# Edits to a nanobody against bacterial ribosomal protein bS16

A proline set in a loop, just ahead of a helix bearing valine and isoleucine, marks this site on bS16, a protein of the bacterial small ribosomal subunit. The binder is a 121-residue nanobody.

Target sequence: MLVKIRLMRIGSKKNPFYRIVATDSRSPRDGKFLEILGHYDPRKKPHHVEINTDRVKDWISKGAQPTVRVGRLISELN

Starting nanobody: QVQLVETGGGLVQPGGSLRLSCAASGFTISDYIFGWARQVPGKGLEWVSYILFKNLEIYQDSVKGRFTISRDNAKSTVYLQMNSLKPEDTAVYYCATKQEGESDDDDKISWGQGTQVTVSS

The two are predicted to dock like this:
Amino acid sequence: MLVKIRLMRIGSKKNPFYRIVATDSRSPRDGKFLEILGHYDPRKKPHHVEINTDRVKDWISKGAQPTVRVGRLISELN
Amino acid sequence: QVQLVETGGGLVQPGGSLRLSCAASGFTISDYIFGWARQVPGKGLEWVSYILFKNLEIYQDSVKGRFTISRDNAKSTVYLQMNSLKPEDTAVYYCATKQEGESDDDDKISWGQGTQVTVSS
């Protein structure tokens, strides 16, 4: 099973909110997710990011791939 | 067009070291995520390391402490220093870069041609 860590949009195009999720890379983007890993609110200044870093590290250690957007968020916390 | 060329593979004994290089052309590498993946014969592709924005390094547990990813933006090159090599590290190693697509699940991945690493006594 190939896992990716990606953003799942909860809000709308003009008012986006996101969850950060682990998903099977073969699933449709609005399909099932494996685990909720955090959330991201780009409307706040500074934008609000909450990431369960221990769970993210665990998924990555097992071969999960972060998307570019998730990779950027992870980089901003460090 | 994005082009990635790996070099530095070869045959090495257990406990040995290799340094893989990934020469990138057609873009500014500081604006991209880079990774190294490997394909072990008869098994799927697995990612071993990423270098993210702000040069944050991420490693799979099986290589942590032994492999070091880095990049030299002036030379447009990404490296993988592999130390304390084991037979299970035998694989074709690919350099890859990810670009943001139109949606979050639409990232574009560019791959190099691969370089063989064989660890055998």

All structures and effects on binding are a prediction model's plausible guesses, not measurements. Each design is built on and compared with the template, the best design so far. Edits always concern the binder, and numbering runs sequentially along each chain rather than following an antibody scheme.

## Isoleucine 33 to threonine, isoleucine 58 to arginine, lysine 98 to arginine, serine 103 to aspartate

Introduce these edits and what you get is a predicted decline in binding. In the template, Ile33 (CDR1) rests on target Val68 and Ile58 (CDR2) on target Ile60. In CDR3, Lys98 hydrogen-bonds to the target's Pro66 backbone and Ser103 is peripheral. The design cannot be placed reliably, perhaps because polar groups replace both isoleucines.

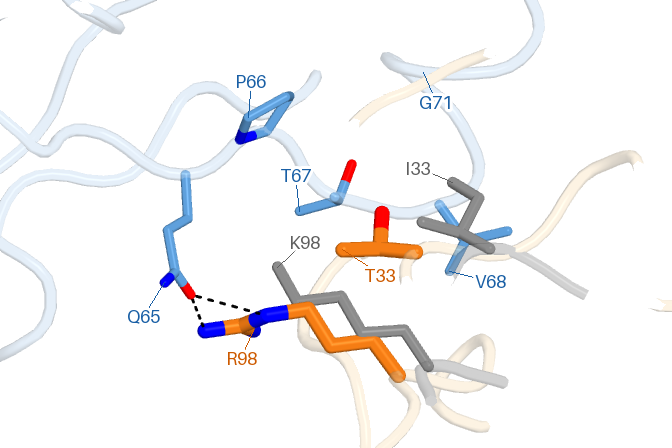
Lysine 98 to arginine and isoleucine 33 to threonine near target Pro66 and Val68, with old side chains gray, new ones orange and target residues blue. Here and below, any dashes link polar atoms that lie close in one sampled model; only those that persist from model to model count as bonds in the text.

## Leucine 56 to tyrosine, isoleucine 58 to tryptophan

Introducing these aromatics into CDR2 leaves predicted affinity about unchanged. Position 56 abandons target Ile74 and Asn78 for Ile60, while Trp58 keeps target Ile60 and adds Ser61 and Gly63. The extra bulk seems to redistribute packing without improving it.

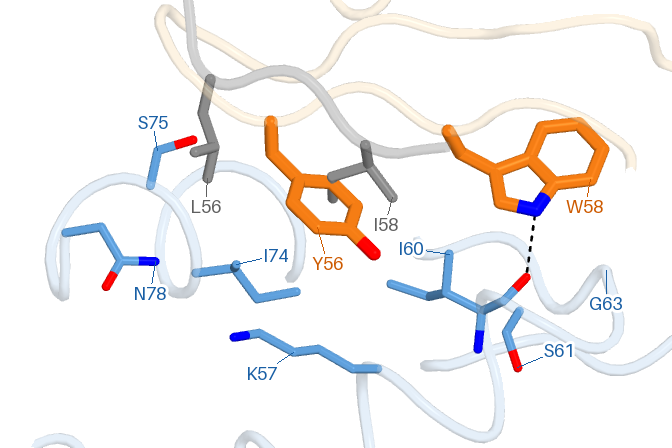
Leucine 56 to tyrosine and isoleucine 58 to tryptophan near target Ile60 and Ile74.

## Phenylalanine 53 to asparagine, aspartate 104 to asparagine

The computed binding outlook for these asparagines is negative. Phe53 (CDR2) normally covers target Val68, Gly71 and Arg72, and Asp104 (CDR3) forms a salt bridge with target Arg69. Asparagine supplies neither ring nor charge, and no dependable pose emerges.

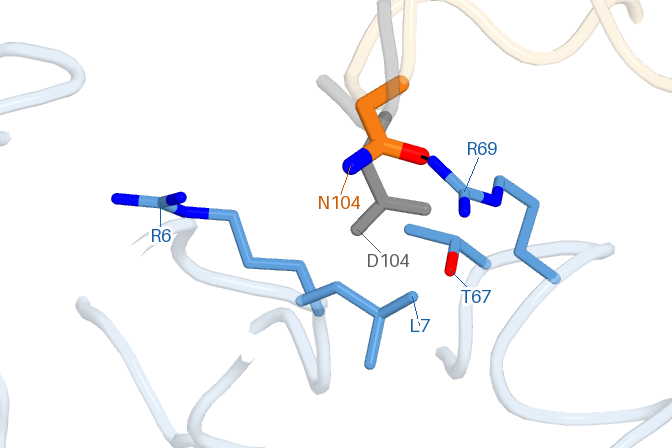
Aspartate 104 to asparagine near target Thr67 and Arg69.

## Phenylalanine 53 to leucine, aspartate 104 to tyrosine

Introduce Leu53 and Tyr104 and the model shows no real shift in binding. Leu53 retains target Arg72 but loses Val68 and Gly71. Tyr104 trades the salt bridge for packing on target Leu7, Met8, Arg9 and Tyr18. A loss at one position may offset a gain at the other.

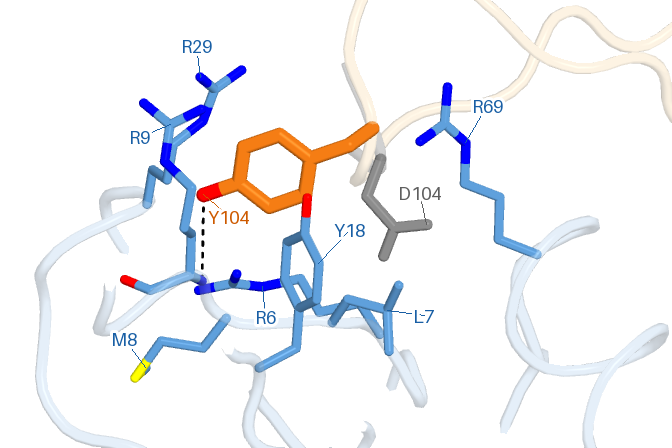
Aspartate 104 to tyrosine near target Leu7, Arg9 and Tyr18.

## Phenylalanine 53 to isoleucine, leucine 56 to tyrosine

Introducing Ile53 and Tyr56 lowers predicted affinity. Both original residues lie along the target helix spanning Val68 to Ile74, and the new pose is uncertain. Branched isoleucine may fit poorly where a flat ring sits, although Tyr56 could contribute.

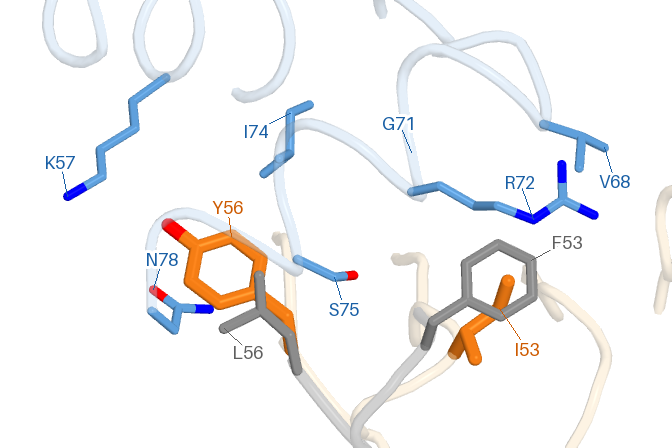
Phenylalanine 53 to isoleucine and leucine 56 to tyrosine near target Val68 and Ile74.

## Phenylalanine 53 to glycine, glycine 101 to serine, serine 103 to glycine, aspartate 104 to glycine

The modelled outlook for this set is unfavorable, and the binding mode is unresolved. Gly101 and Ser103 only graze the target, so stripping the well-engaged side chains at 53 and 104 is the likelier cause. Added glycines may also loosen the loops.

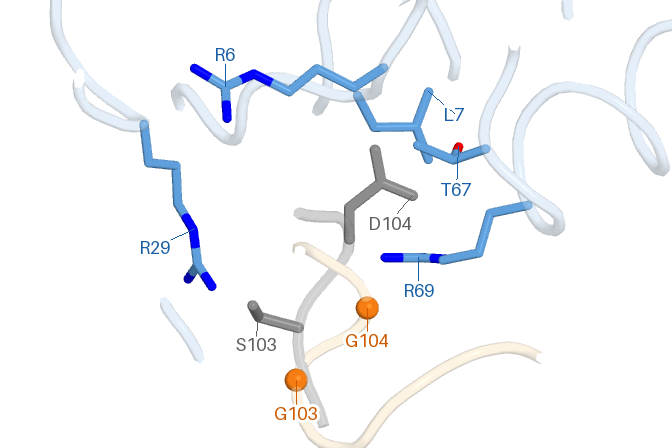
Aspartate 104 to glycine and serine 103 to glycine near target Arg29 and Arg69.

## Tyrosine 50 to valine, phenylalanine 53 to leucine

Introduce Val50 and Leu53 and predicted binding declines, with no reliable pose. In the template, Tyr50 (CDR2) lies against target Gln65 and Pro66. Valine is short and cannot hydrogen-bond through its side chain, which may compound the loss of the Phe53 ring.

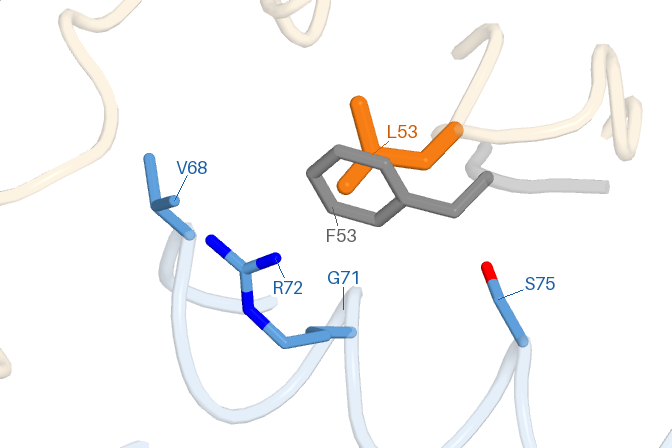
Phenylalanine 53 to leucine near target Val68, Gly71 and Arg72.

## Tyrosine 50 to glutamate, aspartate 104 to tyrosine

Introducing Glu50 and Tyr104 greatly raises predicted affinity. Glu50 gives up target Pro66 but hydrogen-bonds to Gln65. Tyr104 again reaches target Leu7, Met8, Arg9 and Tyr18, now with Phe53 intact. A ring plausibly suits this partly hydrophobic patch, though neither edit is tested alone. This design becomes the template.

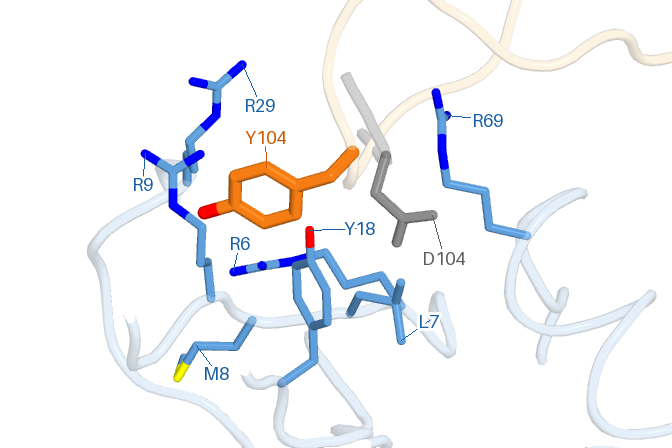
Aspartate 104 to tyrosine near target Leu7, Met8 and Tyr18.

## Leucine 52 to phenylalanine, asparagine 55 to aspartate

The computed outlook for this CDR2 pair is neutral. Leu52 only brushes the target, whereas Phe52 packs on target Pro66, Gly71 and Ile74. Position 55 has no steady partner in either form. Binder Ile58 loses target Pro66, which may offset the gain, and the template stays.

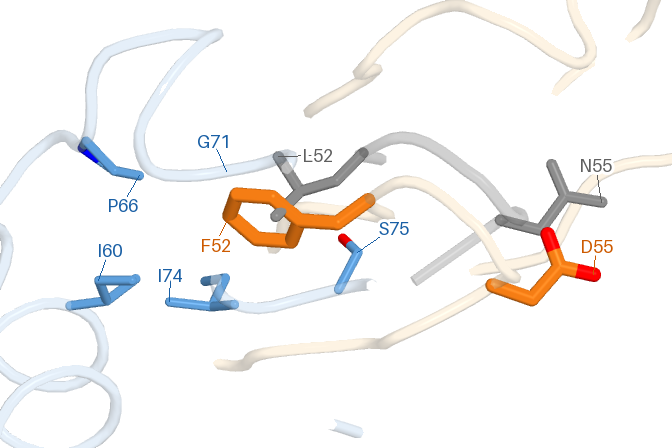
Leucine 52 to phenylalanine and asparagine 55 to aspartate, with target Pro66 and Ile74.

## Glutamate 50 to aspartate, serine 103 to asparagine, aspartate 105 to tyrosine, aspartate 107 to threonine

Introduce these edits and the expected result is weaker binding. Asp50, apparently too short, loses target Gln65. In CDR3, Asn103 drops hydrogen bonds to target Arg29 and Arg69, Tyr105 forfeits salt bridges with target Arg6 and Arg29, and Thr107 loses target Thr67. The polar losses probably accumulate.

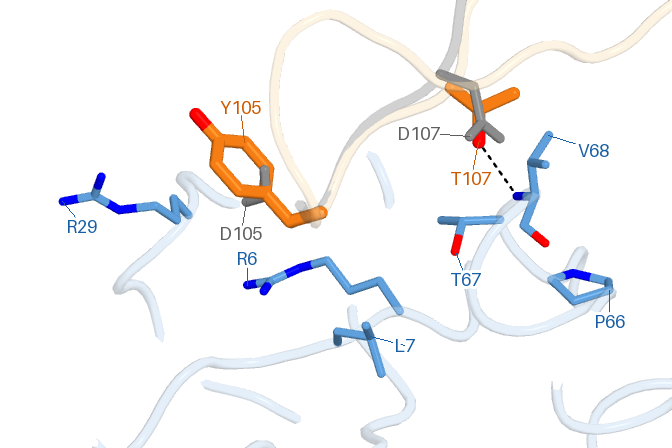
Aspartate 105 to tyrosine and aspartate 107 to threonine near target Arg29 and Thr67.

## Leucine 52 to phenylalanine, phenylalanine 53 to proline

Introducing Phe52 and Pro53 sharply lowers predicted affinity. Phe52 packs as it does alongside Asp55, which points to proline as the problem. Pro53 loses target Val68, Gly71 and Arg72, along with the backbone hydrogen bond to target Ser75. Its constrained backbone may also distort CDR2.

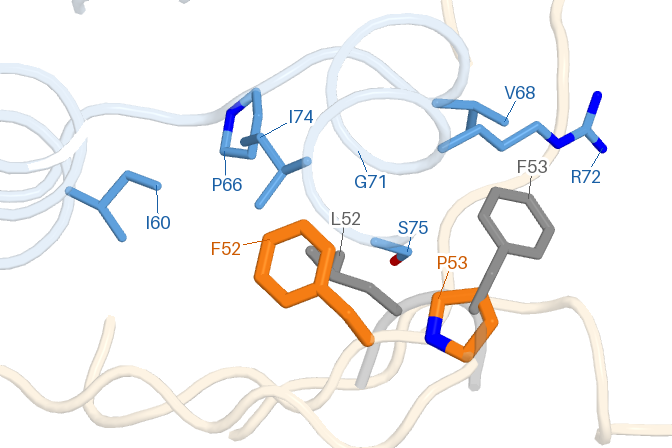
Leucine 52 to phenylalanine and phenylalanine 53 to proline near target Gly71 and Ser75.

## Glutamate 50 to tyrosine, leucine 52 to phenylalanine

The modelled outlook for Tyr50 with Phe52 is positive. The restored tyrosine exchanges the hydrogen bond to target Gln65 for packing on Ile60 and Pro66, while Phe52 again covers target Pro66, Gly71 and Ile74. Since Phe52 brings no gain in the Glu50 designs, the rings may cooperate around the proline. This design is the new template, with Tyr104 retained.

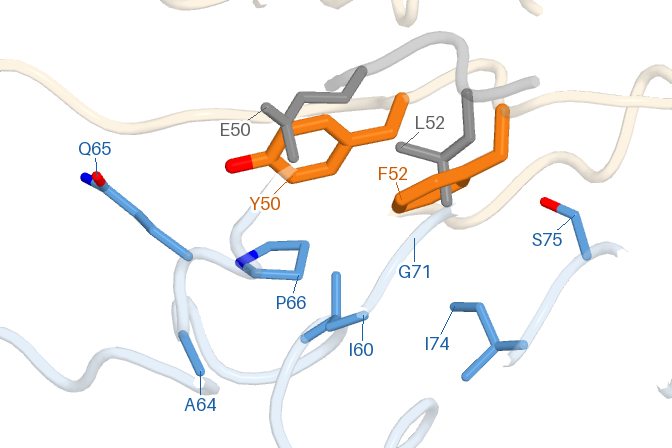
Leucine 52 to phenylalanine and glutamate 50 to tyrosine near target Ile60 and Pro66.

## Tyrosine 50 to histidine, isoleucine 58 to valine

Introduce His50 and Val58 and predicted binding falls steeply. His50 hydrogen-bonds to target Gln65 but leaves Ile60 and Pro66, and Val58 keeps target Ile60 but loses Lys57. In this template, the polar bond appears a poor exchange for packing.

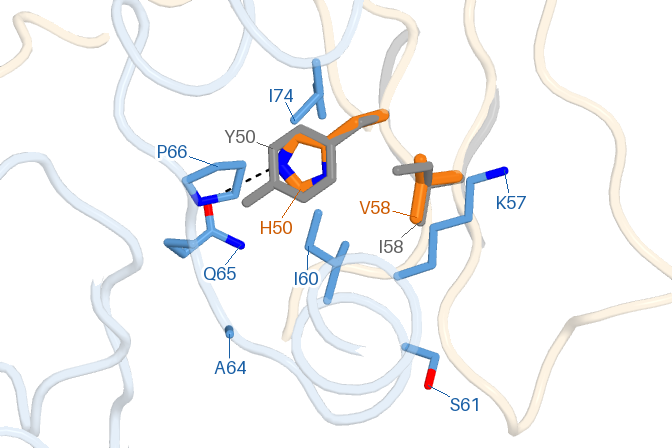
Isoleucine 58 to valine and tyrosine 50 to histidine near target Ile60 and Gln65.

## Serine 30 to aspartate, isoleucine 33 to tyrosine

Introducing these CDR1 edits greatly reduces predicted affinity. Position 30 has no lasting contact before or after. Tyr33 keeps target Val68 and adds packing and a backbone hydrogen bond at target Pro66. These contacts do not explain the decline.

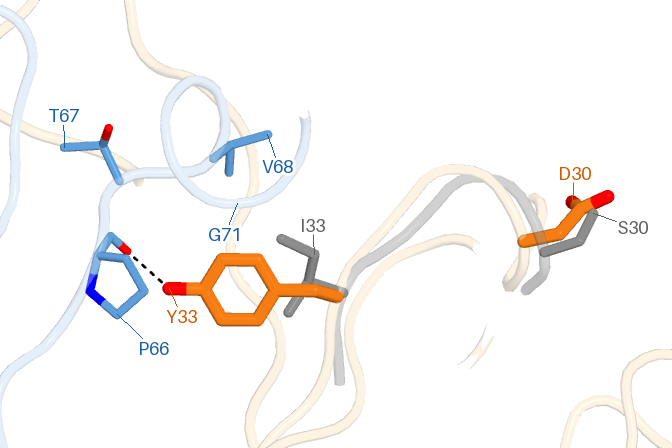
Isoleucine 33 to tyrosine and serine 30 to aspartate, with target Pro66 and Val68.

## Phenylalanine 53 to leucine, leucine 56 to serine, lysine 98 to asparagine, aspartate 105 to asparagine

The computed outlook here is strongly negative, with no trustworthy pose. The edits remove the Phe53 ring, the leucine touching target Lys57, Ile74 and Asn78, the lysine bonded to target Pro66, and the charge paired with target Arg6. Their shares cannot be separated.

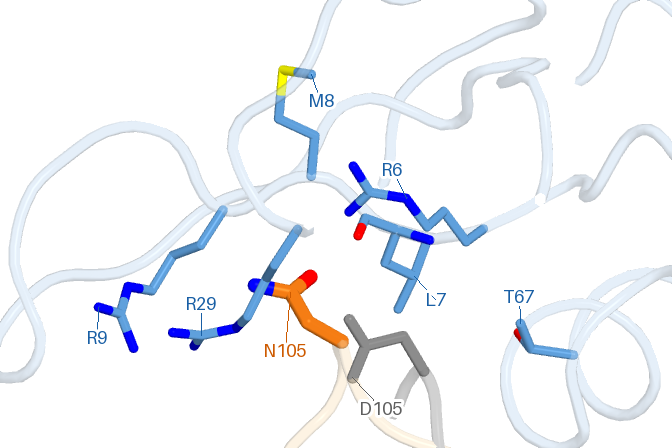
Aspartate 105 to asparagine near target Arg6 and Arg29.

## Isoleucine 33 to leucine, leucine 56 to tyrosine

Introduce Leu33 and Tyr56 and the model gives a large decline in binding. Leu33 only skims target Val68, where isoleucine packs. Tyr56 keeps leucine's partners and adds a hydrogen bond to target Lys57. The visible loss is at 33, suggesting that shape matters there, though Tyr56 may carry an unseen cost.

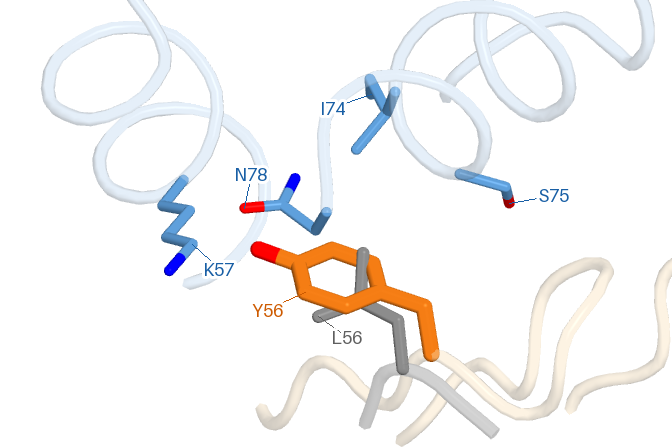
Leucine 56 to tyrosine near target Lys57, Ile74 and Asn78.

## Phenylalanine 53 to methionine, isoleucine 58 to asparagine

Introducing Met53 and Asn58 markedly lowers predicted affinity. Met53 keeps the ring's packing partners but not the backbone hydrogen bond to target Ser75. Asn58 bonds to the target's Ile60 backbone and loses Lys57. Binder Tyr50 and Phe52 slip off target Ile60 and Ile74, respectively, suggesting a loosened hydrophobic cluster.

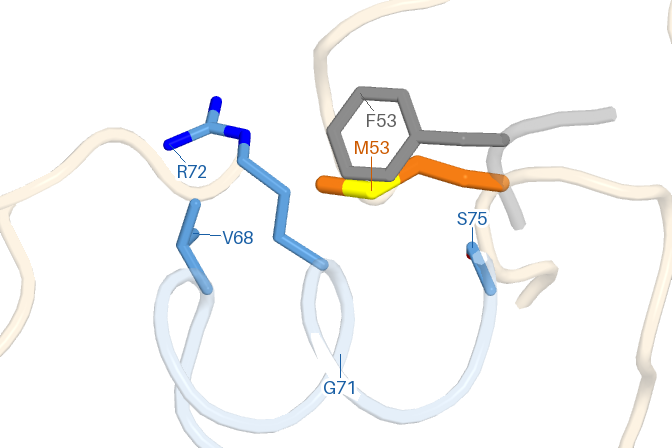
Phenylalanine 53 to methionine near target Val68, Arg72 and Ser75.

## Glutamate 57 to glutamine, lysine 98 to leucine, glutamate 102 to proline, aspartate 105 to glycine

The modelled outlook for this set is favorable. Positions 57 and 102 make no steady contact before or after. Leu98 loses the hydrogen bond to target Pro66, and Gly105 the salt bridge to target Arg6. Elsewhere, binder Ile33 gains target Gly71, and binder Trp47 and Tyr50 hydrogen-bond to target Gln65 and the Ala64 backbone, respectively. The benefit may be indirect, perhaps through loop shape. All four edits enter the template.

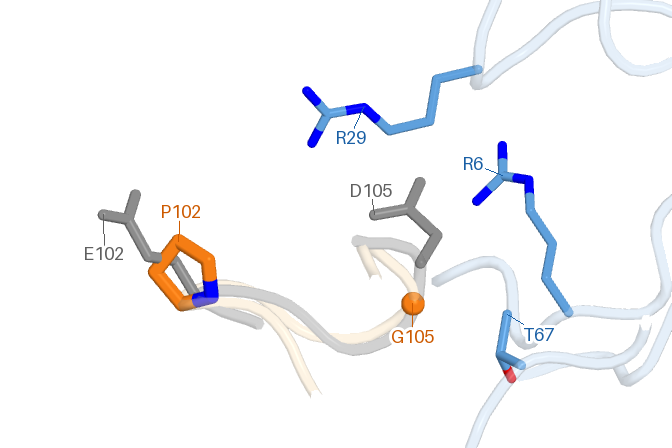
Aspartate 105 to glycine and glutamate 102 to proline, with target Arg6 and Thr67.

## Aspartate 107 to phenylalanine, isoleucine 109 to tyrosine

Introduce these CDR3 aromatics and predicted binding drops sharply. Phe107 packs on target Lys4, Gln65, Pro66 and Thr67 but loses aspartate's hydrogen bond to the target's Val68 backbone. Position 109 remains marginal. Binder Glu100 also loses its salt bridge with target Arg69, so the added bulk may displace the loop.

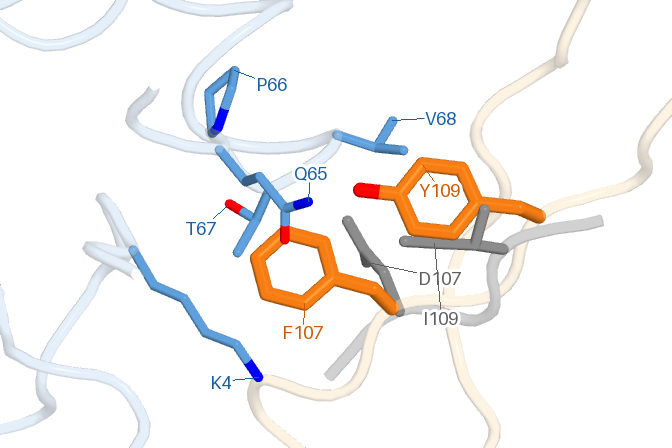
Aspartate 107 to phenylalanine and isoleucine 109 to tyrosine near target Gln65 and Val68.

## What the predictions favor

The best design carries Phe52, Gln57, Leu98, Pro102, Tyr104 and Gly105. It is predicted to bind far better than the starting nanobody, with a confidently modelled interface.

Final sequence: QVQLVETGGGLVQPGGSLRLSCAASGFTISDYIFGWARQVPGKGLEWVSYIFFKNLQIYQDSVKGRFTISRDNAKSTVYLQMNSLKPEDTAVYYCATLQEGPSYGDDKISWGQGTQVTVSS

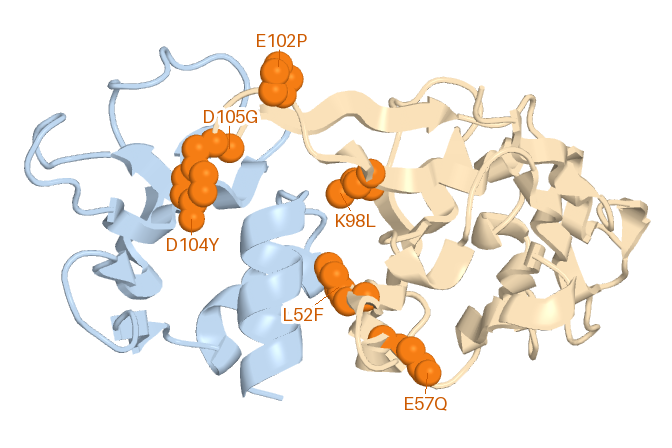
The final complex, with the target pale blue, the binder pale orange and side chains that differ from the start as orange spheres.

The predictions favor an aromatic CDR2, with Tyr50 and Phe52 around target Pro66 and Phe53 along the helix from target Val68 to Ser75. Aliphatic side chains flank these rings: Ile33 on target Val68, Leu56 on target Ile74 and Ile58 on target Ile60. In CDR3, Tyr104 packs on target Leu7, Tyr18 and Arg69.

Polar contacts complete the modelled interface. Framework Trp47 bonds to target Gln65, and framework Asp61 to target Ser61 and Lys62. Binder Glu100 pairs with target Arg69, and binder Asp107 bonds to the target's Val68 backbone. The charges at binder positions 57, 98, 102 and 105 appear dispensable when removed together.

Although edits are never tested singly, the predictions argue against replacing Phe53, Ile33 or Asp107, and against shrinking the side chains at binder positions 50 and 58 once the aromatic cluster is in place. Extra bulk or an added hydrogen bond does not reliably improve predicted binding, especially when it costs existing packing.